# A nanobody against coproporphyrinogen III oxidase

A surface rich in charged and polar groups is already well served by water, so a binder must compensate for the hydrogen bonds it displaces while finding nonpolar surface to bury. This site on coproporphyrinogen III oxidase from Listeria weihenstephanensis poses that problem, mixing acidic, basic and hydrophobic residues across helices, strands and loops. All structures and binding effects described here are inferred by computation, not measured.

The target sequence is: MSLIHDFFLCDKEHIDYRINHGGIEMDDDLIRYLSDSLGWIDTEWNELDNNKSGLNYHGMTIFRGESLSELVNIIKGWIEVFKNAPARFLLTVDYDIDSGLYEKKEFDKVQVMAQMTGLLEMCGKAQVSNKVLVHAGI

The starting nanobody is: EVQLVESGGGLVQAGGSLGLSCSASGLIFSGYNMGWYRQAPGKQREFVARISMKGRISYADTVKGRFTISRDNAKNTVYLQMNSLKPEDTAVYYCSSAYNMEKEYWGQGTLVTVSS

Here is the predicted structure of the unmutated complex.
Amino acid sequence: MSLIHDFFLCDKEHIDYRINHGGIEMDDDLIRYLSDSLGWIDTEWNELDNNKSGLNYHGMTIFRGESLSELVNIIKGWIEVFKNAPARFLLTVDYDIDSGLYEKKEFDKVQVMAQMTGLLEMCGKAQVSNKVLVHAGI
Amino acid sequence: EVQLVESGGGLVQAGGSLGLSCSASGLIFSGYNMGWYRQAPGKQREFVARISMKGRISYADTVKGRFTISRDNAKNTVYLQMNSLKPEDTAVYYCSSAYNMEKEYWGQGTLVTVSS
């Protein structure tokens, strides 16, 4: 059973999370690996609370304007990094200080690149349309 | 153990000014986003101001132009300068720190009372 984050498009003028215009799923393990860099983005966690950063892990995150542009740049950078990965590879996604053990997860390069490029494509659609990108956490 | 300690609260007349500070310990301060929130009696906590680790600043509409947030990473301290105070600004002011998807840390609060 794998936890997932949903990314989808919503209308700029009236954001209704029940009405969306396509989406992708990203594995939680991948999101956790990227998470520090996503934390550099000033984001909106609700329509009325636009003074947060990074992903709302258990709720909604809105990307538009500058935050959308910053996400595009960060995702492009990660795509270039992952191009250097072998077909299957490990990422260290966590460290449990109580046990002293690292949590490592195996990833498929094709799947990782599909998720990353899918997210980048959705960002592009949001940039050229009357839409915003919305993240729904786990 | 992370600790956030607010200071500078007090009683001030409407139109006056007051400076708050928040000292942080137990964290790598320069890597954290810092913020101020407030809670009036019987009301929900509301956002006031935020300064990110990159130095980006955001304000609630109700305080824009009157309040100024700043940070001093060498002193592990975030500040809130409050000018042109109104009775509606009366609240307990809380310092917060956030890093990515971690739980936010909160201070104990400092009371600001603005008399008419």

Numbering is sequential along each chain and follows no antibody scheme. Initially, the binder's CDR2 offers R50, K54 and R56 to the target's acidic D42, E66 and E70. In CDR1, N33 hydrogen-bonds to target S53, while CDR3 meets target S35 and D36 on a helix and L55 and Y57 in a loop. Each design is made from, and compared with, the best so far, called the template.

## The flanks of CDR2 and CDR3

Y59G is predicted to leave binding about the same. Neither tyrosine nor glycine holds a lasting contact with the target here. Binder R50 and M101 lose some packing, at no evident cost, and the template stays as it is.

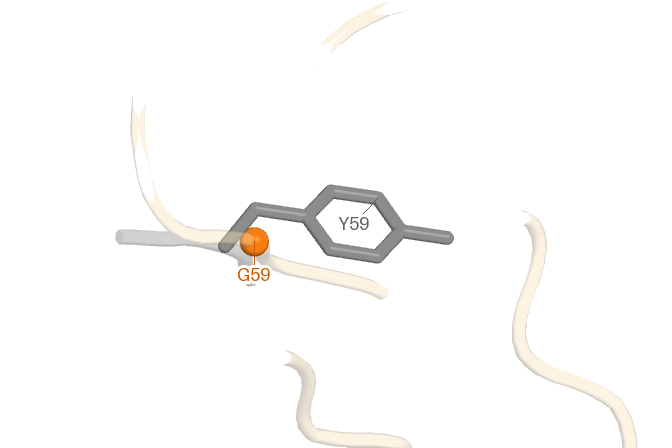
Y59G, with no target residue near enough to draw; close-ups show the old side chain in gray, the new in orange and target residues in blue. Dashes in these pictures mark polar contacts in a single prediction; the description keeps to bonds found in a majority of the models.

E102R is predicted to impair binding. The CDR3 glutamate has no stable target partner, and with arginine the binder cannot be placed reliably. The contacts do not explain the result, and E102 stays.

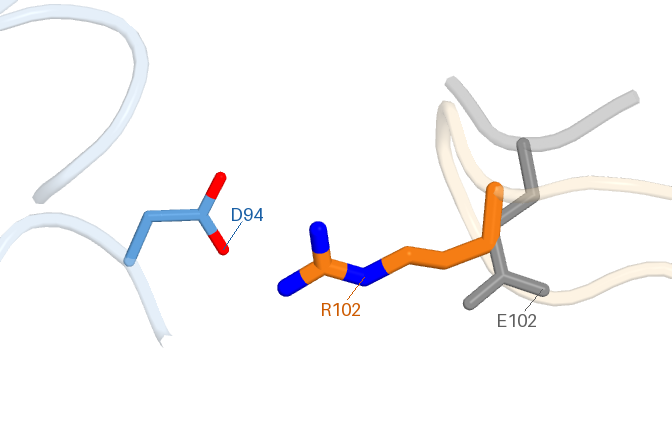
E102R, shown with target D94.

## The target's helix and neighboring loop

Together, S52R and N100D are predicted to impair binding. In the template, binder S52 grazes target D42, while N100 rests on target S35 and hydrogen-bonds to its backbone. The altered complex is too uncertain to read. Aspartate might be repelled by target D36, or arginine might crowd CDR2; neither replacement is kept.

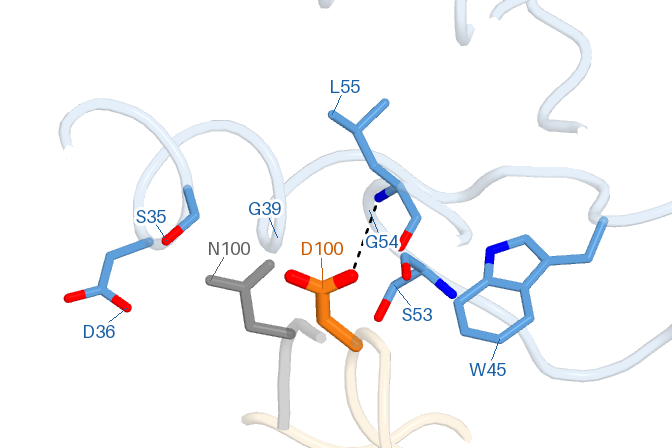
N100D, with target residues including S35, D36 and G39.

The prediction for M101P is impaired binding. Methionine lies against target L55 and Y57, whereas the proline design has no dependable bound arrangement. Proline probably lacks the reach for this patch and may also distort CDR3, so the template is unchanged.

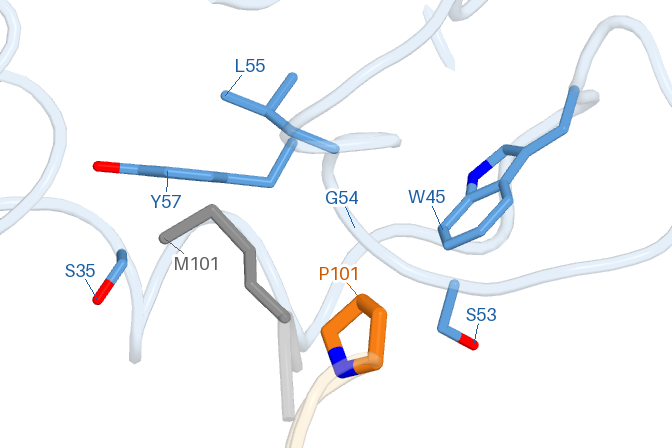
M101P, with target residues including S35, L55 and Y57.

Pairing S58L with Y99W makes little difference to predicted binding. Binder position 58 goes from brushing target N51 to resting on target N50, and position 99 trades a hydrogen bond to target D36 for packing against it. Binder N33 switches its hydrogen bonding from target S53 to D42 and the K52 backbone, while M101 loses target L55. Gains and losses may cancel, and the pair is not retained.

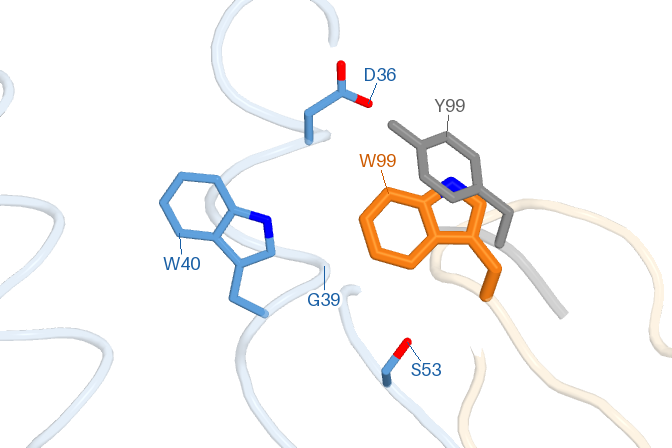
Y99W, shown with target D36, G39, W40 and S53.

M101W is predicted to improve binding. Tryptophan keeps methionine's contacts with target L55 and Y57 and also reaches R32 and S35 on the target's helix. Its broad ring probably buries more surface by spanning helix and loop, with less flexibility to give up than methionine. This design becomes the template.

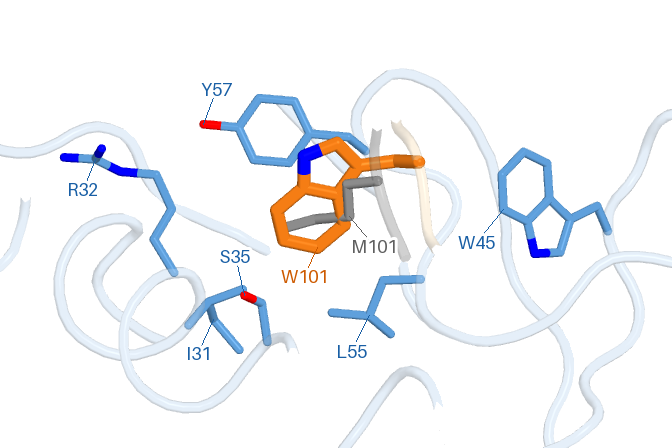
M101W, with target residues including R32, S35, L55 and Y57.

## CDR1 and the target's strand

N33P is predicted to impair binding severely. The binder's asparagine hydrogen-bonds to target S53, and with proline no trustworthy complex emerges. Proline has no polar side-chain group to make that bond and also restricts the backbone, so either effect could be responsible. N33 stays.

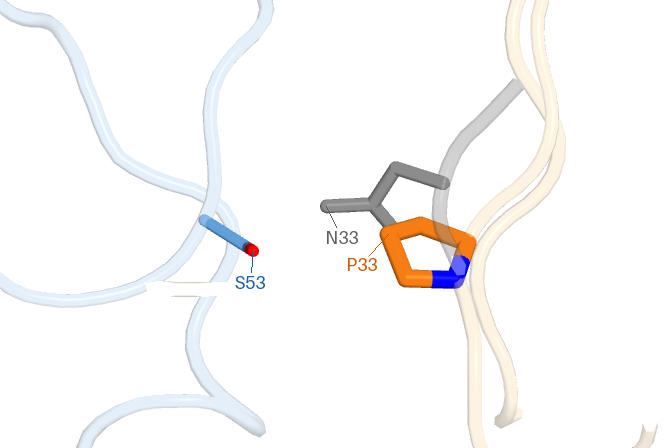
N33P, shown with target S53.

Combining N33P with M53A is also predicted to impair binding greatly. Besides removing the partner of target S53, it trims away the methionine that lies on target W40, and the binder's placement is again uncertain. Since N33P alone does comparable harm, this discarded pair says little about alanine.

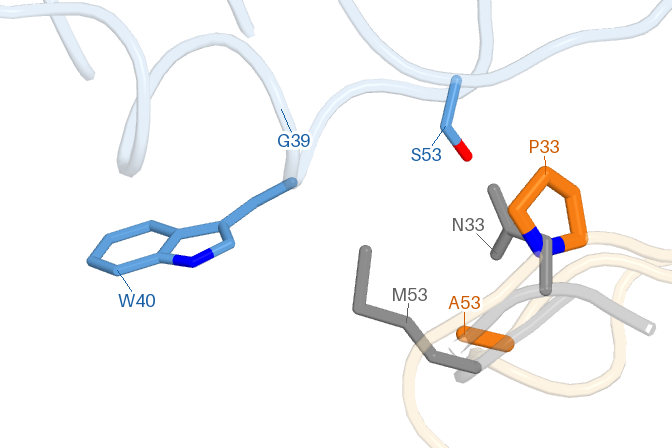
N33P and M53A, shown with target G39, W40 and S53.

For N33K with N100G, the prediction is sharply impaired binding. The two asparagines hydrogen-bond to target S53 and the S35 backbone, respectively, and their replacements yield no reliable structure. Lysine may be too long for the position, and glycine may loosen CDR3, but their effects cannot be separated. The template keeps both asparagines.

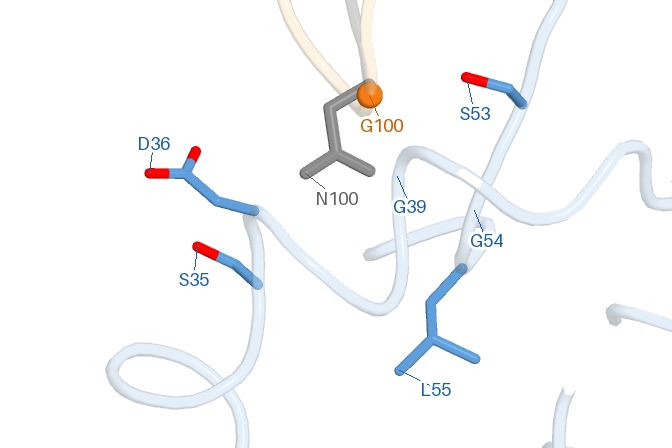
N100G, with target residues including S35, D36 and G39.

## Across CDR2 and CDR3

S58Y with N100L is predicted to impair binding. In this template, binder S58 hydrogen-bonds to target N51 and N100 to the target's S35 backbone; both bonds give way to simple packing. Binder R50 also loses its salt bridge to target D42, and R56 its bridge to target E70. These combined polar losses plausibly explain the result, and the pair is dropped.

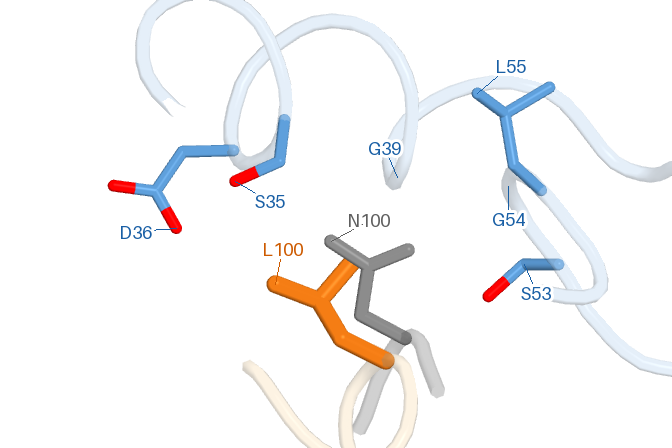
N100L, with target residues including S35, D36 and L55.

W101V is predicted to impair binding by a wide margin. Tryptophan touches target R32, S35, L55 and Y57, while the valine design cannot be positioned with confidence. Hydrophobicity alone seems insufficient, since a short, branched side chain is unlikely to span this patch. W101 remains.

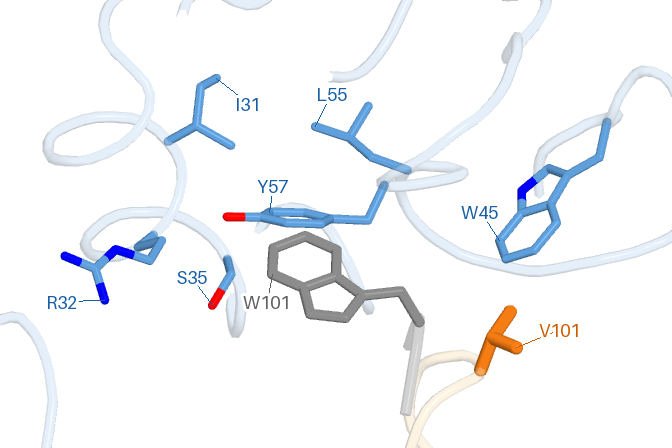
W101V, with target residues including R32, S35, L55 and Y57.

Making R56T and N100Y together is predicted to impair binding. Arginine forms salt bridges with target D42, E66 and E70, whereas threonine only touches and hydrogen-bonds to D42. Tyrosine lies on target S35 without asparagine's backbone bond. Elsewhere, binder W101 loses target L55, and E104 its salt bridge to target K52. Removing a positive charge beside the acidic cluster is a plausible cause, though not an isolated one, and neither replacement is kept.

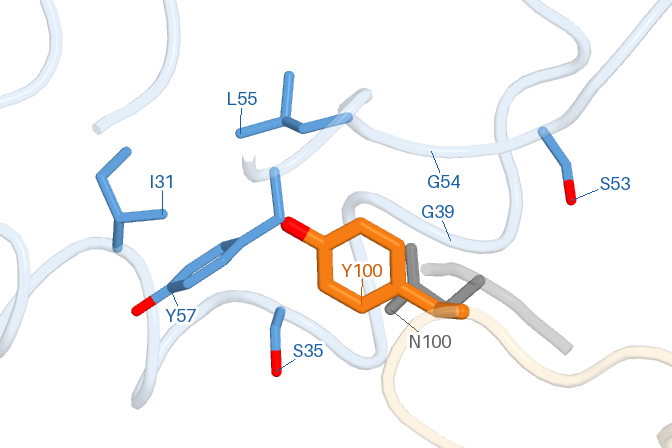
N100Y, with target residues including I31, S35, L55 and Y57.

## CDR2 and the target's strands

R50Y leaves predicted binding essentially unchanged. Arginine makes a salt bridge with target D42 and a hydrogen bond to the N51 backbone, while tyrosine only skims target N51, K52 and S53. Perhaps arginine's interactions barely repay the cost of shedding its water. The template retains R50.

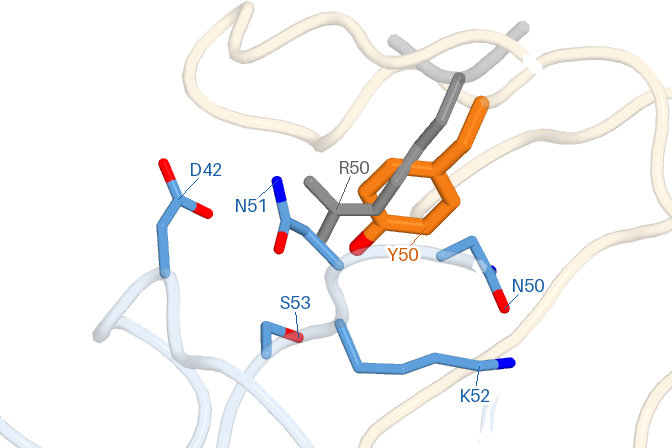
R50Y, with target residues including D42, N51, K52 and S53.

With S52L, binding is predicted to improve. Serine hardly reaches target D42, but leucine settles against it. Even an acidic residue offers carbon atoms for packing, and leucine probably fills space that serine leaves open. The gain comes despite binder R56 losing its salt bridge to target E70, and L52 joins W101 in the template.

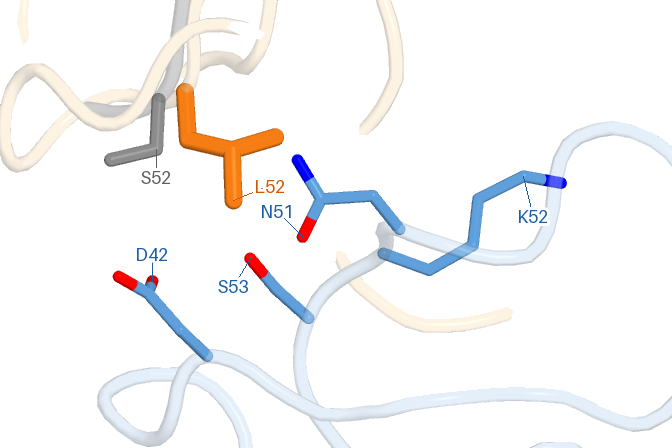
S52L, shown with target D42, N51, K52 and S53.

I57L has no appreciable effect on predicted binding. Isoleucine makes only glancing contact with target N51, and leucine has no persistent partner. The position appears peripheral, and I57 stays.

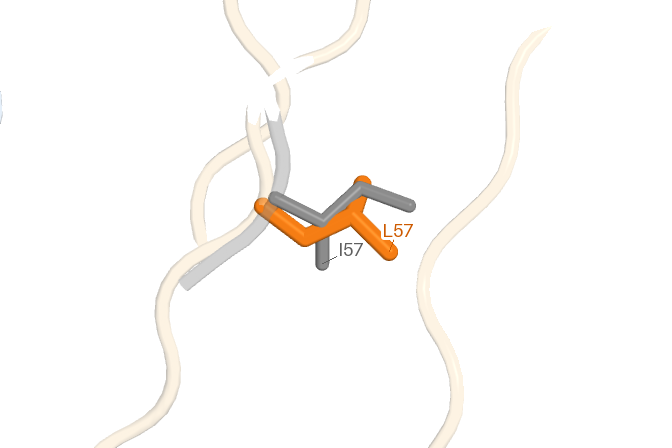
I57L, with no target residue close enough to draw.

R50L together with K54N is predicted to impair binding strongly. Binder R50 now forms a salt bridge with target D49 and hydrogen-bonds to the D49 and N51 backbones, although it sits near the like charge of target K52. Binder K54 bonds to the target's W40 backbone and pairs with E70. No credible complex is found after replacement, and the pair is dropped. The earlier tolerance of R50Y casts suspicion on K54N, but that test involves a different side chain and template.

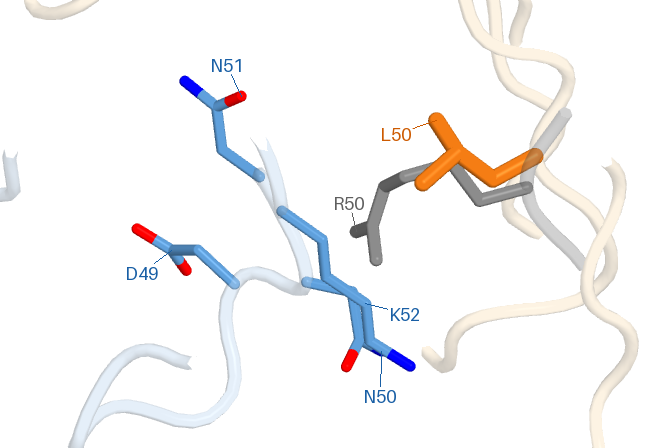
R50L, shown with target D49, N50, N51 and K52.

## Along the target's helix

On its own, N100L is predicted to leave binding much as it is. Leucine exchanges the hydrogen bond to the target's S35 backbone for packing on that residue, and binder L52 gains contact with target N51. The bond thus seems dispensable here, hinting that the earlier S58Y and N100L result reflects the tyrosine or the combination, although the template has since changed. N100 is retained.

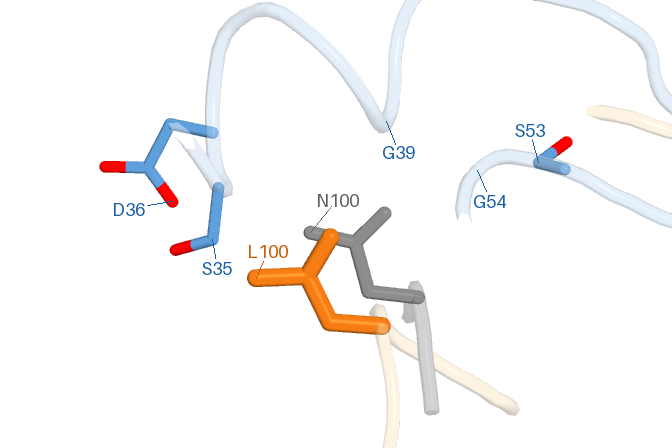
N100L, with target residues including S35, D36 and G39.

M53R combined with W101F is predicted to improve binding. Binder position 53 gives up packing on target W40 for a hydrogen bond to the G39 backbone. Tryptophan in this template touches target S35, L55 and Y57; phenylalanine keeps these and adds I31 and R32. Binder N100 also gains a hydrogen bond to target D36. The smaller ring may seat more snugly, and arginine may suit the acidic surroundings, but neither can be credited alone. Both are carried forward.

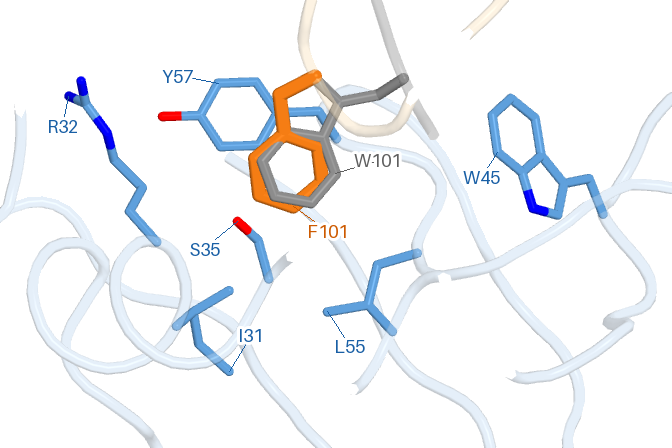
W101F, with target residues including I31, R32, S35, L55 and Y57.

## The whole interface

The best design overall is: EVQLVESGGGLVQAGGSLGLSCSASGLIFSGYNMGWYRQAPGKQREFVARILRKGRISYADTVKGRFTISRDNAKNTVYLQMNSLKPEDTAVYYCSSAYNFEKEYWGQGTLVTVSS

It differs from the start by S52L, M53R and M101F. Together these are predicted to improve binding greatly, although the modelled interface carries only moderate confidence.

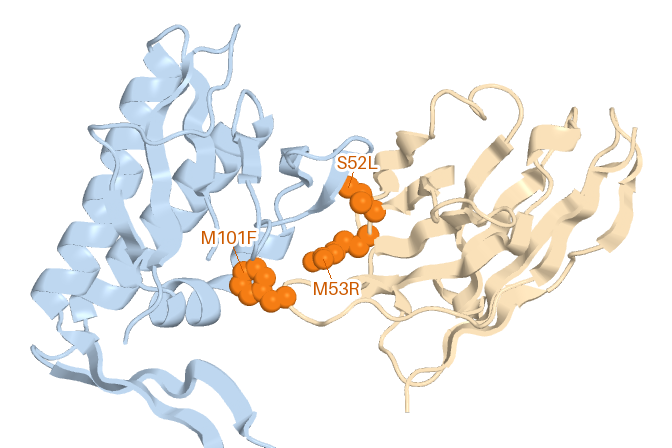
The final complex, with the target in pale blue, the binder in pale orange and the side chains changed by S52L, M53R and M101F as orange spheres.

The predictions favor an aromatic side chain at binder position 101, spanning the target's helix around R32 and S35 and its loop at L55 and Y57. They also favor leucine at binder position 52, against target D42. Around this packing, the favored binder keeps a compact hydrogen-bonding residue, N33, at target S53, and polar Y99 and N100 at target D36, though both of those positions can accept less polar residues. Its CDR2 is positively charged: R50 meets target D49, R53 the target's G39 backbone, K54 target W40 and E70, and R56 target D42. Of these, R50 can give way to tyrosine in an earlier template.

The predictions argue most directly against proline at binder position 33, proline or valine at 101, and arginine at 102. Designs that put lysine at 33, remove the charge at 54 or 56, or combine R52 with D100 or Y58 with L100 are also disfavored, with the caution that this evidence comes only from paired replacements.